User: The target is a bacterial PTS sugar transporter subunit IIA, or possibly one domain of it.

Target sequence: MRLSDFISKRLINLNLQAKGKKETLEELTDLLARQRIIPDREKMVNVLLERESLGSTGVGNGIAIPHTKTDLVKKITIVFGKSEKGIDFDSLDKNPVYLVFLIIAPEEAYETYLRVLARISRLLHEEKIRKGLRAAQSPRQVINLIRKEEKEAEE

Starting 73-residue minibinder: MSKLIEIFEEIFKDSKPLTASELFDEIADRIDDDEELKEKLKEKDHKLDKILINPDADKKYTLEEVKKILKIQ

Folding the sequences together gives this model.
């Protein structure tokens, strides 16, 4: 299983304007709505905020990995967002967030959901990957970076 | 009980600590045909997040640490 197979160029926003957690989740969810992946933008935002209320997904090192299980999506869905200015995402290390991976899965896809979350967490631990994602200037560069790192990890 | 304990004892049978990524790969390999395991893991979903999205991706967990985090014997 490769993360690059779950990430679509159409679900990449390289210039998030949001400054806070709720606004970030709204901006990423708006992208899902524009791509007609979800039927109810407001319901999706509420589900994500309910998950955040159980504990922040701003995990440190400029990273947030907001995630939830919901049947509002038909298959596992990953949205990548990048902020140049930084987001107050209530991060565990109290620093701004610049890279956001939103992961949403239907209840039936729990196995894949766990694998994706673990692989994203591992991928983003590498400083070179975080720097590469922050420097990326196109959705294609994002996907190529992730694909290259996955190929190297397989070796 | 102890579906979760049985599975985690099997995962940690060599007594090697595992990173979160390694642990969840082992879990995922086992849940495909095991609805009981899947339901038991869902009951612990909130606590599993403490392992799954830990900012220290190099941290390795022992069986005893996992049991303590999930509050299982």
């Amino acid at each position: 299983m490769r993360l690059s197979d779950f990430i679509s160029k159409r679900l990449i926003n390289l210039n998030l304007q949001a400054k806070g957690k709720k606004e970030t989740l709204e901006e990423l969810t708006d992208l899902l709505a524009r791509q007609r992946i979800i039927p109810d933008r407001e319901k999706m935002v509420n589900v994500l905020l309910e998950r955040e209320s159980l504990g922040s997904t701003g995990v440190g090192n400029g990273i947030a990995i907001p995630h939830t299980k919901t049947d509002l999506v038909k298959k596992i869905t990953i949205v990548f967002g990048k902020s140049e200015k930084g987001i107050d995402f209530d991060s565990l290390d109290k620093n701004p967030v610049y890279l956001v991976f939103l992961i949403i899965a239907p209840e039936e896809a729990y196995e894949t959901y766990l694998r994706v979350l673990a692989r994203i967490s591992r991928l983003l631990h590498e400083e070179k990957i975080r720097k590469g994602l922050r420097a990326a200037q196109s959705p294609r560069q994002v996907i190529n970076l992730i694909r290259k790192e996955e190929k190297e990890a397989e070796e | 009980m102890s579906k979760l304990i049985e599975i985690f004892e099997e995962i940690f049978k060599d007594s090697k600590p595992l990173t979160a990524s390694e642990l969840f790969d082992e879990i995922a390999d086992r849940i495909d045909d095991d609805e009981e395991l899947k339901e038991k893991l869902k009951e612990k979903d909130h606590k599993l997040d403490k392992i799954l999205i830990n900012p220290d991706a190099d941290k390795k967990y022992t069986l005893e640490e996992v049991k303590k985090i999930l509050k299982i014997q």

What does the site look like?

Advisor: The target offers a helical face carrying Y110, E111, L114, R115, L117, A118, S121 and R122, alongside R51, V59, I65, H67 and K69. The binder meets it mainly with its second and third helices. All structures and binding outcomes here are computer predictions, not measurements.

User: Each round mutates the incumbent, the best binder so far. What does L41Y do?

Advisor: It gives a poorer predicted binder. L41, in helix 3, rests against target Y110, whereas tyrosine hardly reaches it. The larger ring may fit this spot badly.

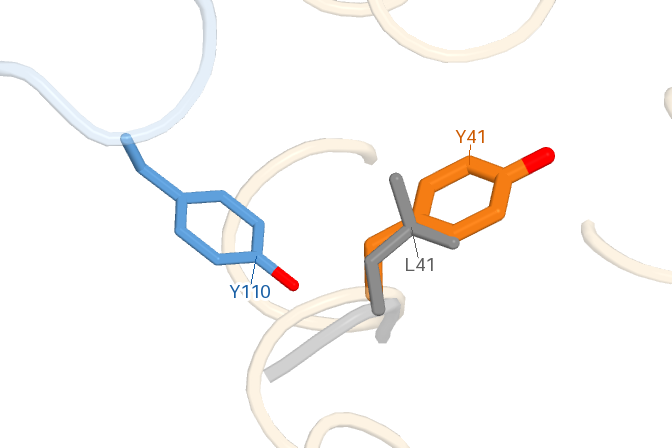
L41Y near target Y110, with the old side chain gray, the new one orange and target residues blue. In every panel, a dashed line is a polar contact in that particular model; some don't hold up in repeat predictions, and the text doesn't count them.

User: And I31R, in helix 2?

Advisor: This is a much poorer predicted binder. I31 lies against target Y110 and E111, and with arginine no reliable binding arrangement emerges. A long, charged side chain probably disrupts that packing, despite the nearby glutamate.

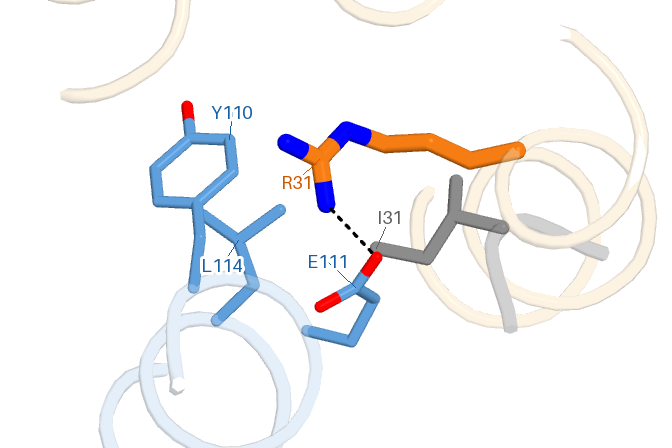
I31R with target Y110, E111 and L114.

User: What about I53F, in helix 3?

Advisor: The result is a better predicted binder and becomes the incumbent. Phenylalanine keeps isoleucine's contacts with target V59 and H67, gives up T57, and reaches I65 and S121. The ring likely fills this partly nonpolar pocket more completely.

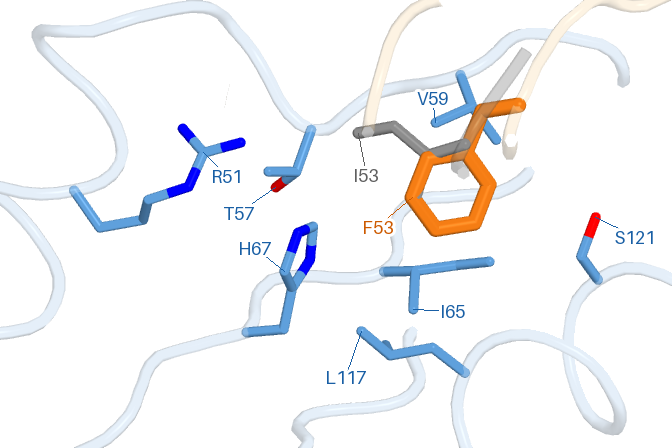
I53F among target T57, V59, I65, H67 and S121.

User: How does F24L+D29E fare?

Advisor: The pair makes a poorer predicted binder. In helix 2, F24 spans target L114 and A118, but leucine holds only A118. E29 also loses the salt bridge D29 makes with target R115. Either loss could be responsible.

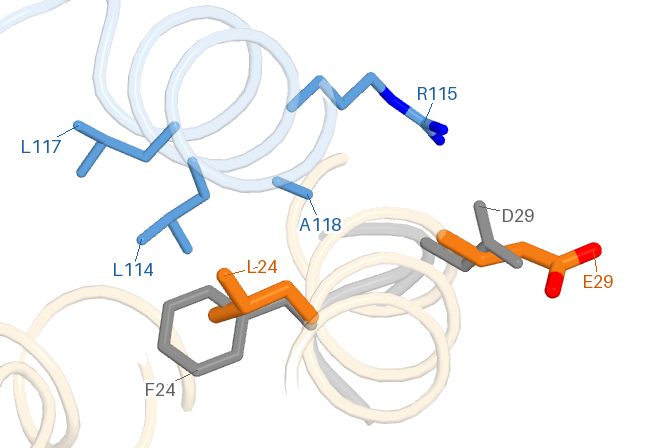
F24L+D29E with target L114, R115 and A118.

User: And F24E+L41I?

Advisor: That is a much poorer predicted binder. I41 still meets target Y110, and E24 touches L114 and A118 while hydrogen-bonding to R115's backbone. However, binder L52 comes away from target L117, A118 and S121. Placing a charge on a nonpolar patch is a plausible cost, though neither mutation is isolated.

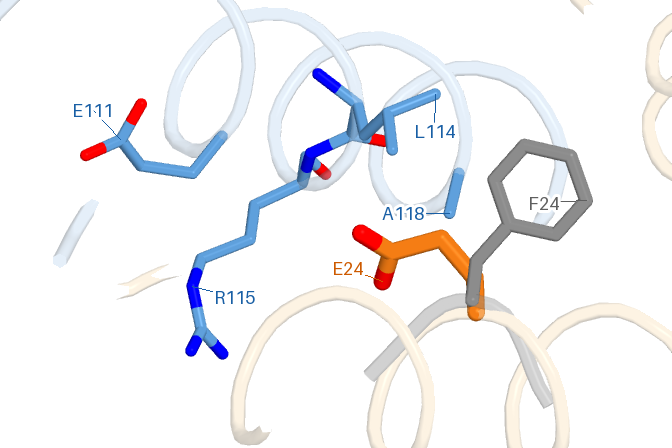
F24E with target L114, R115 and A118.

User: What happens with S21D, in helix 2?

Advisor: It is about as good a predicted binder as the incumbent, which stays. Serine's hydrogen bond to target R122 becomes a salt bridge, perhaps just exchanging one polar interaction for a comparable one.

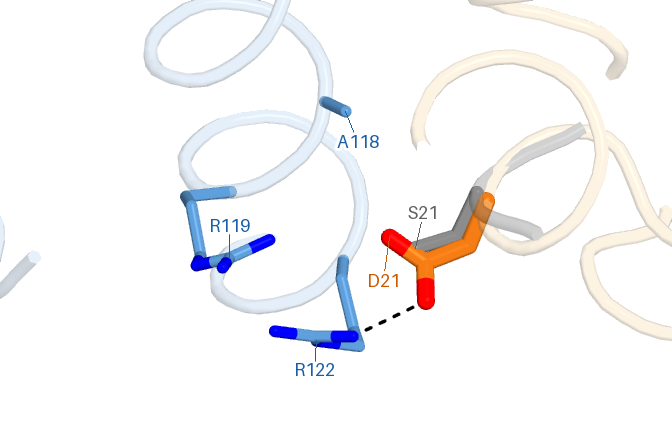
S21D near target R119 and R122.

User: How about I27V+K42Q+F53Y+P55I?

Advisor: Together they give a poorer predicted binder. Q42, in helix 3, lacks lysine's salt bridge to target E107. Y53 hydrogen-bonds to target R51 but leaves V59, I65 and S121. Position 27 still only grazes target L114, while loop residue I55 finds target N61. The changes at 42 and 53 are the likelier causes.

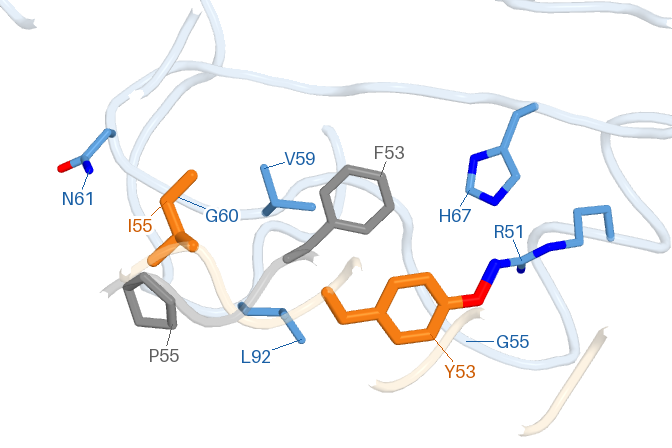
F53Y+P55I with target R51, V59, N61 and H67.

User: What does F24H+I31F give?

Advisor: A much poorer predicted binder. The more polar H24 scarcely contacts target L114 and A118. F31 keeps target Y110 and E111, but binder K38 and K42 lose their packing against Y110, possibly because the new ring crowds it. Both mutations may contribute.

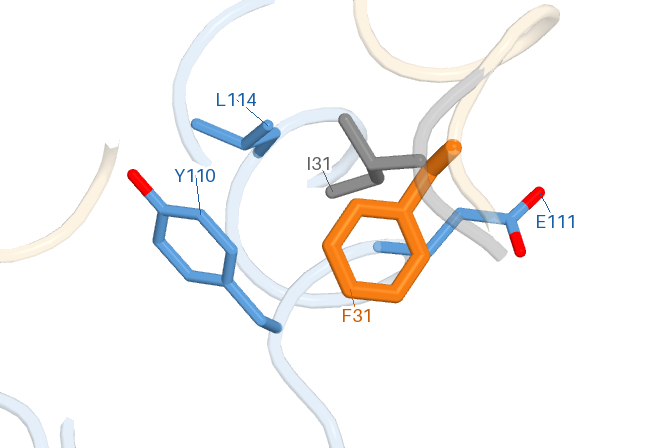
I31F with target Y110, E111 and L114.

User: And F24L+F53Y?

Advisor: This combination is a much poorer predicted binder. L24 again misses target L114. Y53 hydrogen-bonds to target H67 and touches T57, but loses I65 and S121. Binder K42's salt bridge to target E107 also disappears, suggesting a wider loosening.

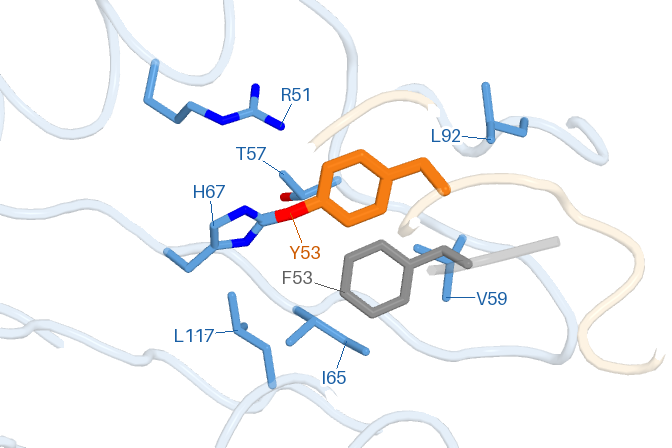
F53Y among target T57, V59, I65 and H67.

User: What comes of I27V+D29F+D49G+A57E?

Advisor: A much poorer predicted binder results, with no dependable placement on the target. The mutations remove D29's salt bridge to target R115, and D49's salt bridge to R51 and hydrogen bond to H67. Glycine could also weaken helix 3. V27 sits at the interface's fringe and E57 replaces an alanine against target H125, but individual effects cannot be separated.

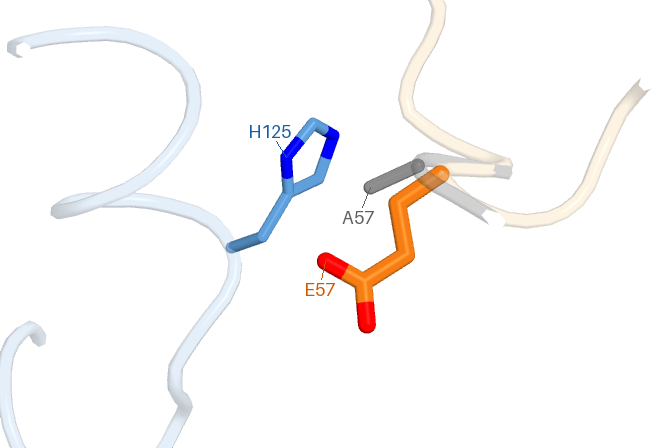
A57E beside target H125.

User: What about S15D?

Advisor: It is neither a better nor a poorer predicted binder to any clear degree, so the incumbent stays. Neither side chain at this loop position makes lasting contact with the target.

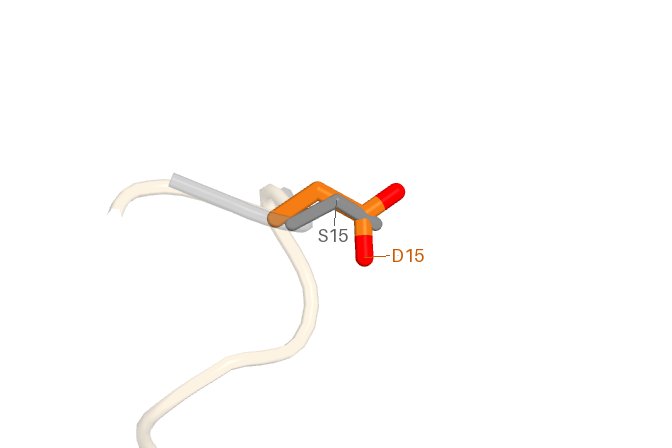
S15D, with no target residue close enough to draw.

User: And K42E+L48V, both in helix 3?

Advisor: They make a poorer predicted binder. E42 touches target K69 and Y110, but puts a negative charge beside E107, where lysine forms a salt bridge. V48 loses leucine's faint contact with target Y110. Repulsion is the likelier explanation, though it is not isolated.

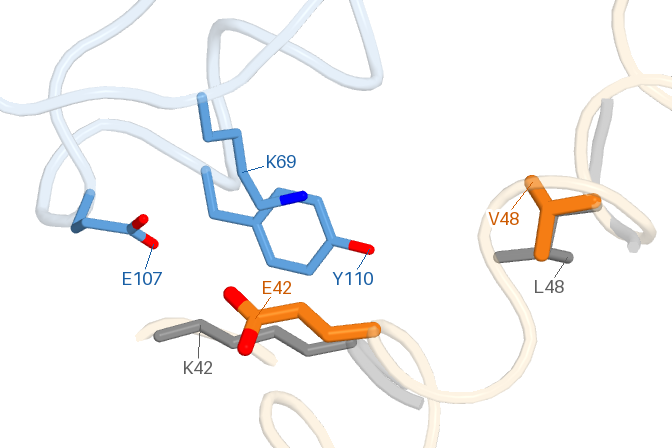
K42E+L48V with target K69, E107 and Y110.

User: What does F53Y do alone?

Advisor: On its own it yields a poorer predicted binder. Tyrosine keeps target V59 and hydrogen-bonds to H67, but loses I65 and S121. Its hydroxyl seems to steer the ring toward polar partners and away from the position phenylalanine occupies.

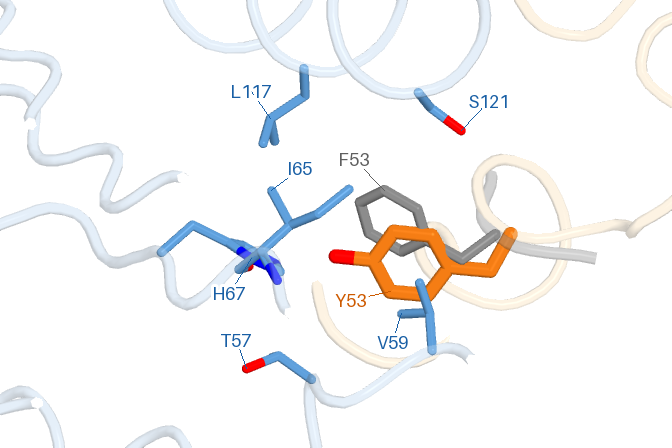
F53Y with target V59, I65, H67 and S121.

User: How does D25Y+L52I+P55D+A57E compare?

Advisor: It is a roughly equal predicted binder, and none of it is kept. Y25, in helix 2, trades a salt bridge with target R122 for packing against R115 and A118 and a hydrogen bond to R119. I52 loses target L117, D55 remains marginal, and E57 sits near the like-charged target E126. Gains and losses may cancel.

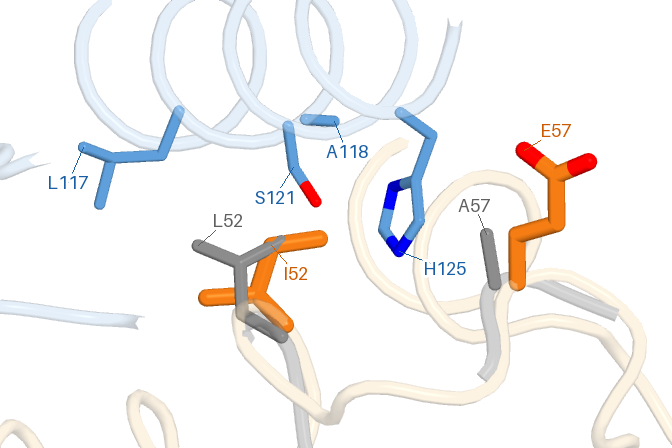
L52I+A57E with target L117, A118, S121 and H125.

User: And F24M+L52I?

Advisor: This is a better predicted binder and takes over as incumbent. M24 covers target L114 and A118, as phenylalanine does. I52, in helix 3, keeps target L117 and a backbone hydrogen bond to S121, but sheds other packing. Binder F53 now reaches target L117, and binder K38 forms a salt bridge with target E111. Flexible methionine may let the helices settle better, but the credit belongs to the pair.

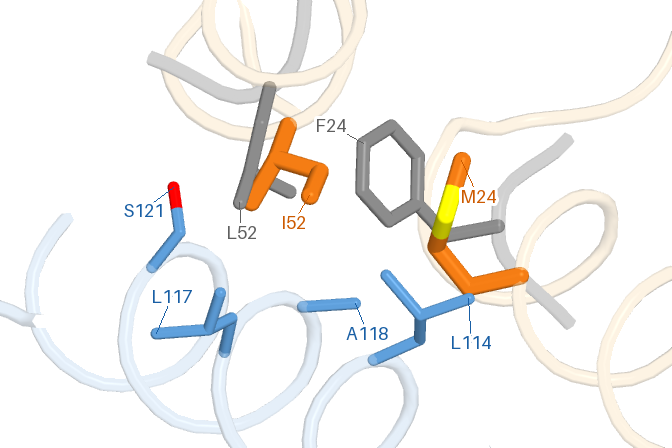
F24M+L52I with target L114, L117, A118 and S121.

User: What about S21D+A28I+D32K+H46V?

Advisor: The set gives a better predicted binder and is carried forward. In helix 2, D21 forms a salt bridge with target R122, and I28 trades alanine's contact with E111 for L114 while keeping R115. K32 replaces a negative charge beside target E111 with a positive one. V46, in helix 3, meets target L54, where the incumbent's histidine has no stable contact. Binder D25 and D29 lose their salt bridges to target R115. Added nonpolar packing and relieved repulsion plausibly outweigh that. S21D alone made little difference earlier, and the others are not isolated.

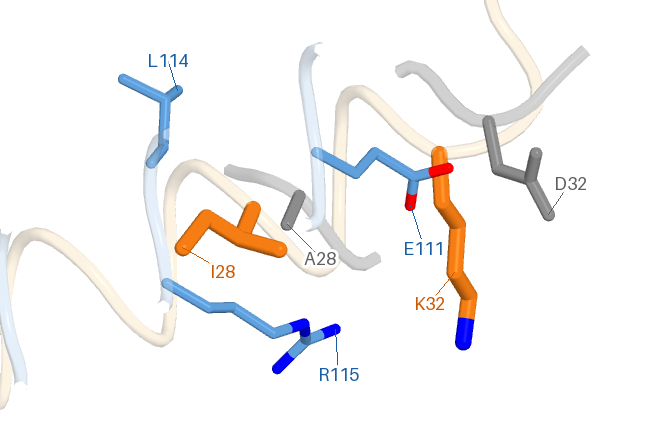
A28I+D32K with target E111, L114 and R115.

User: Which design is best overall?

Advisor: This latest incumbent, carrying S21D+F24M+A28I+D32K+H46V+L52I+I53F. It is a much better predicted binder than the start, with a confidently modelled interface.

Final sequence: MSKLIEIFEEIFKDSKPLTADELMDEIIDRIKDDEELKEKLKEKDVKLDKIIFNPDADKKYTLEEVKKILKIQ

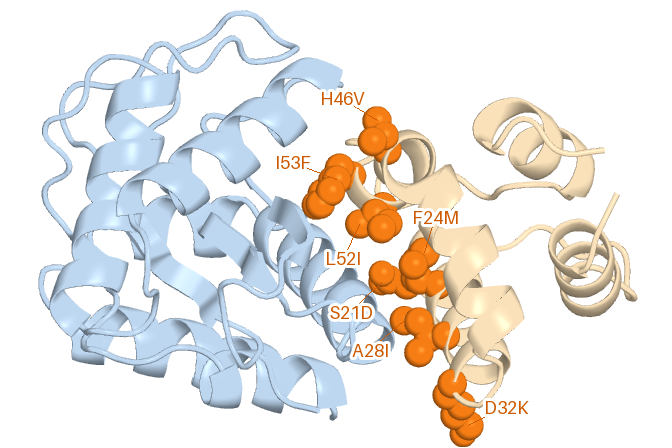
The final complex, with the target pale blue, the binder pale orange and side chains that differ from the start as orange spheres.

User: So what does this target want from a binder?

Advisor: The predictions favor a nonpolar center bordered by complementary charges. The clearest preference is phenylalanine at binder position 53, against target V59, I65, H67 and L117. They also favor methionine or phenylalanine at 24 over target L114 and A118, and I31 and L41 against target Y110. Binder I28, V46 and I52 extend the packing, though their support comes only from combinations.

Around that center, the favored design pairs binder K42 with target E107, binder K38 and K32 with target E111, binder D45 with target K69, and binder D49 with target R51 and H67.

The predictions argue against tyrosine at 41 or 53 and arginine at 31. Less certainly, they disfavor leucine or polar residues at 24, phenylalanine at 31, and giving up K42 or D49.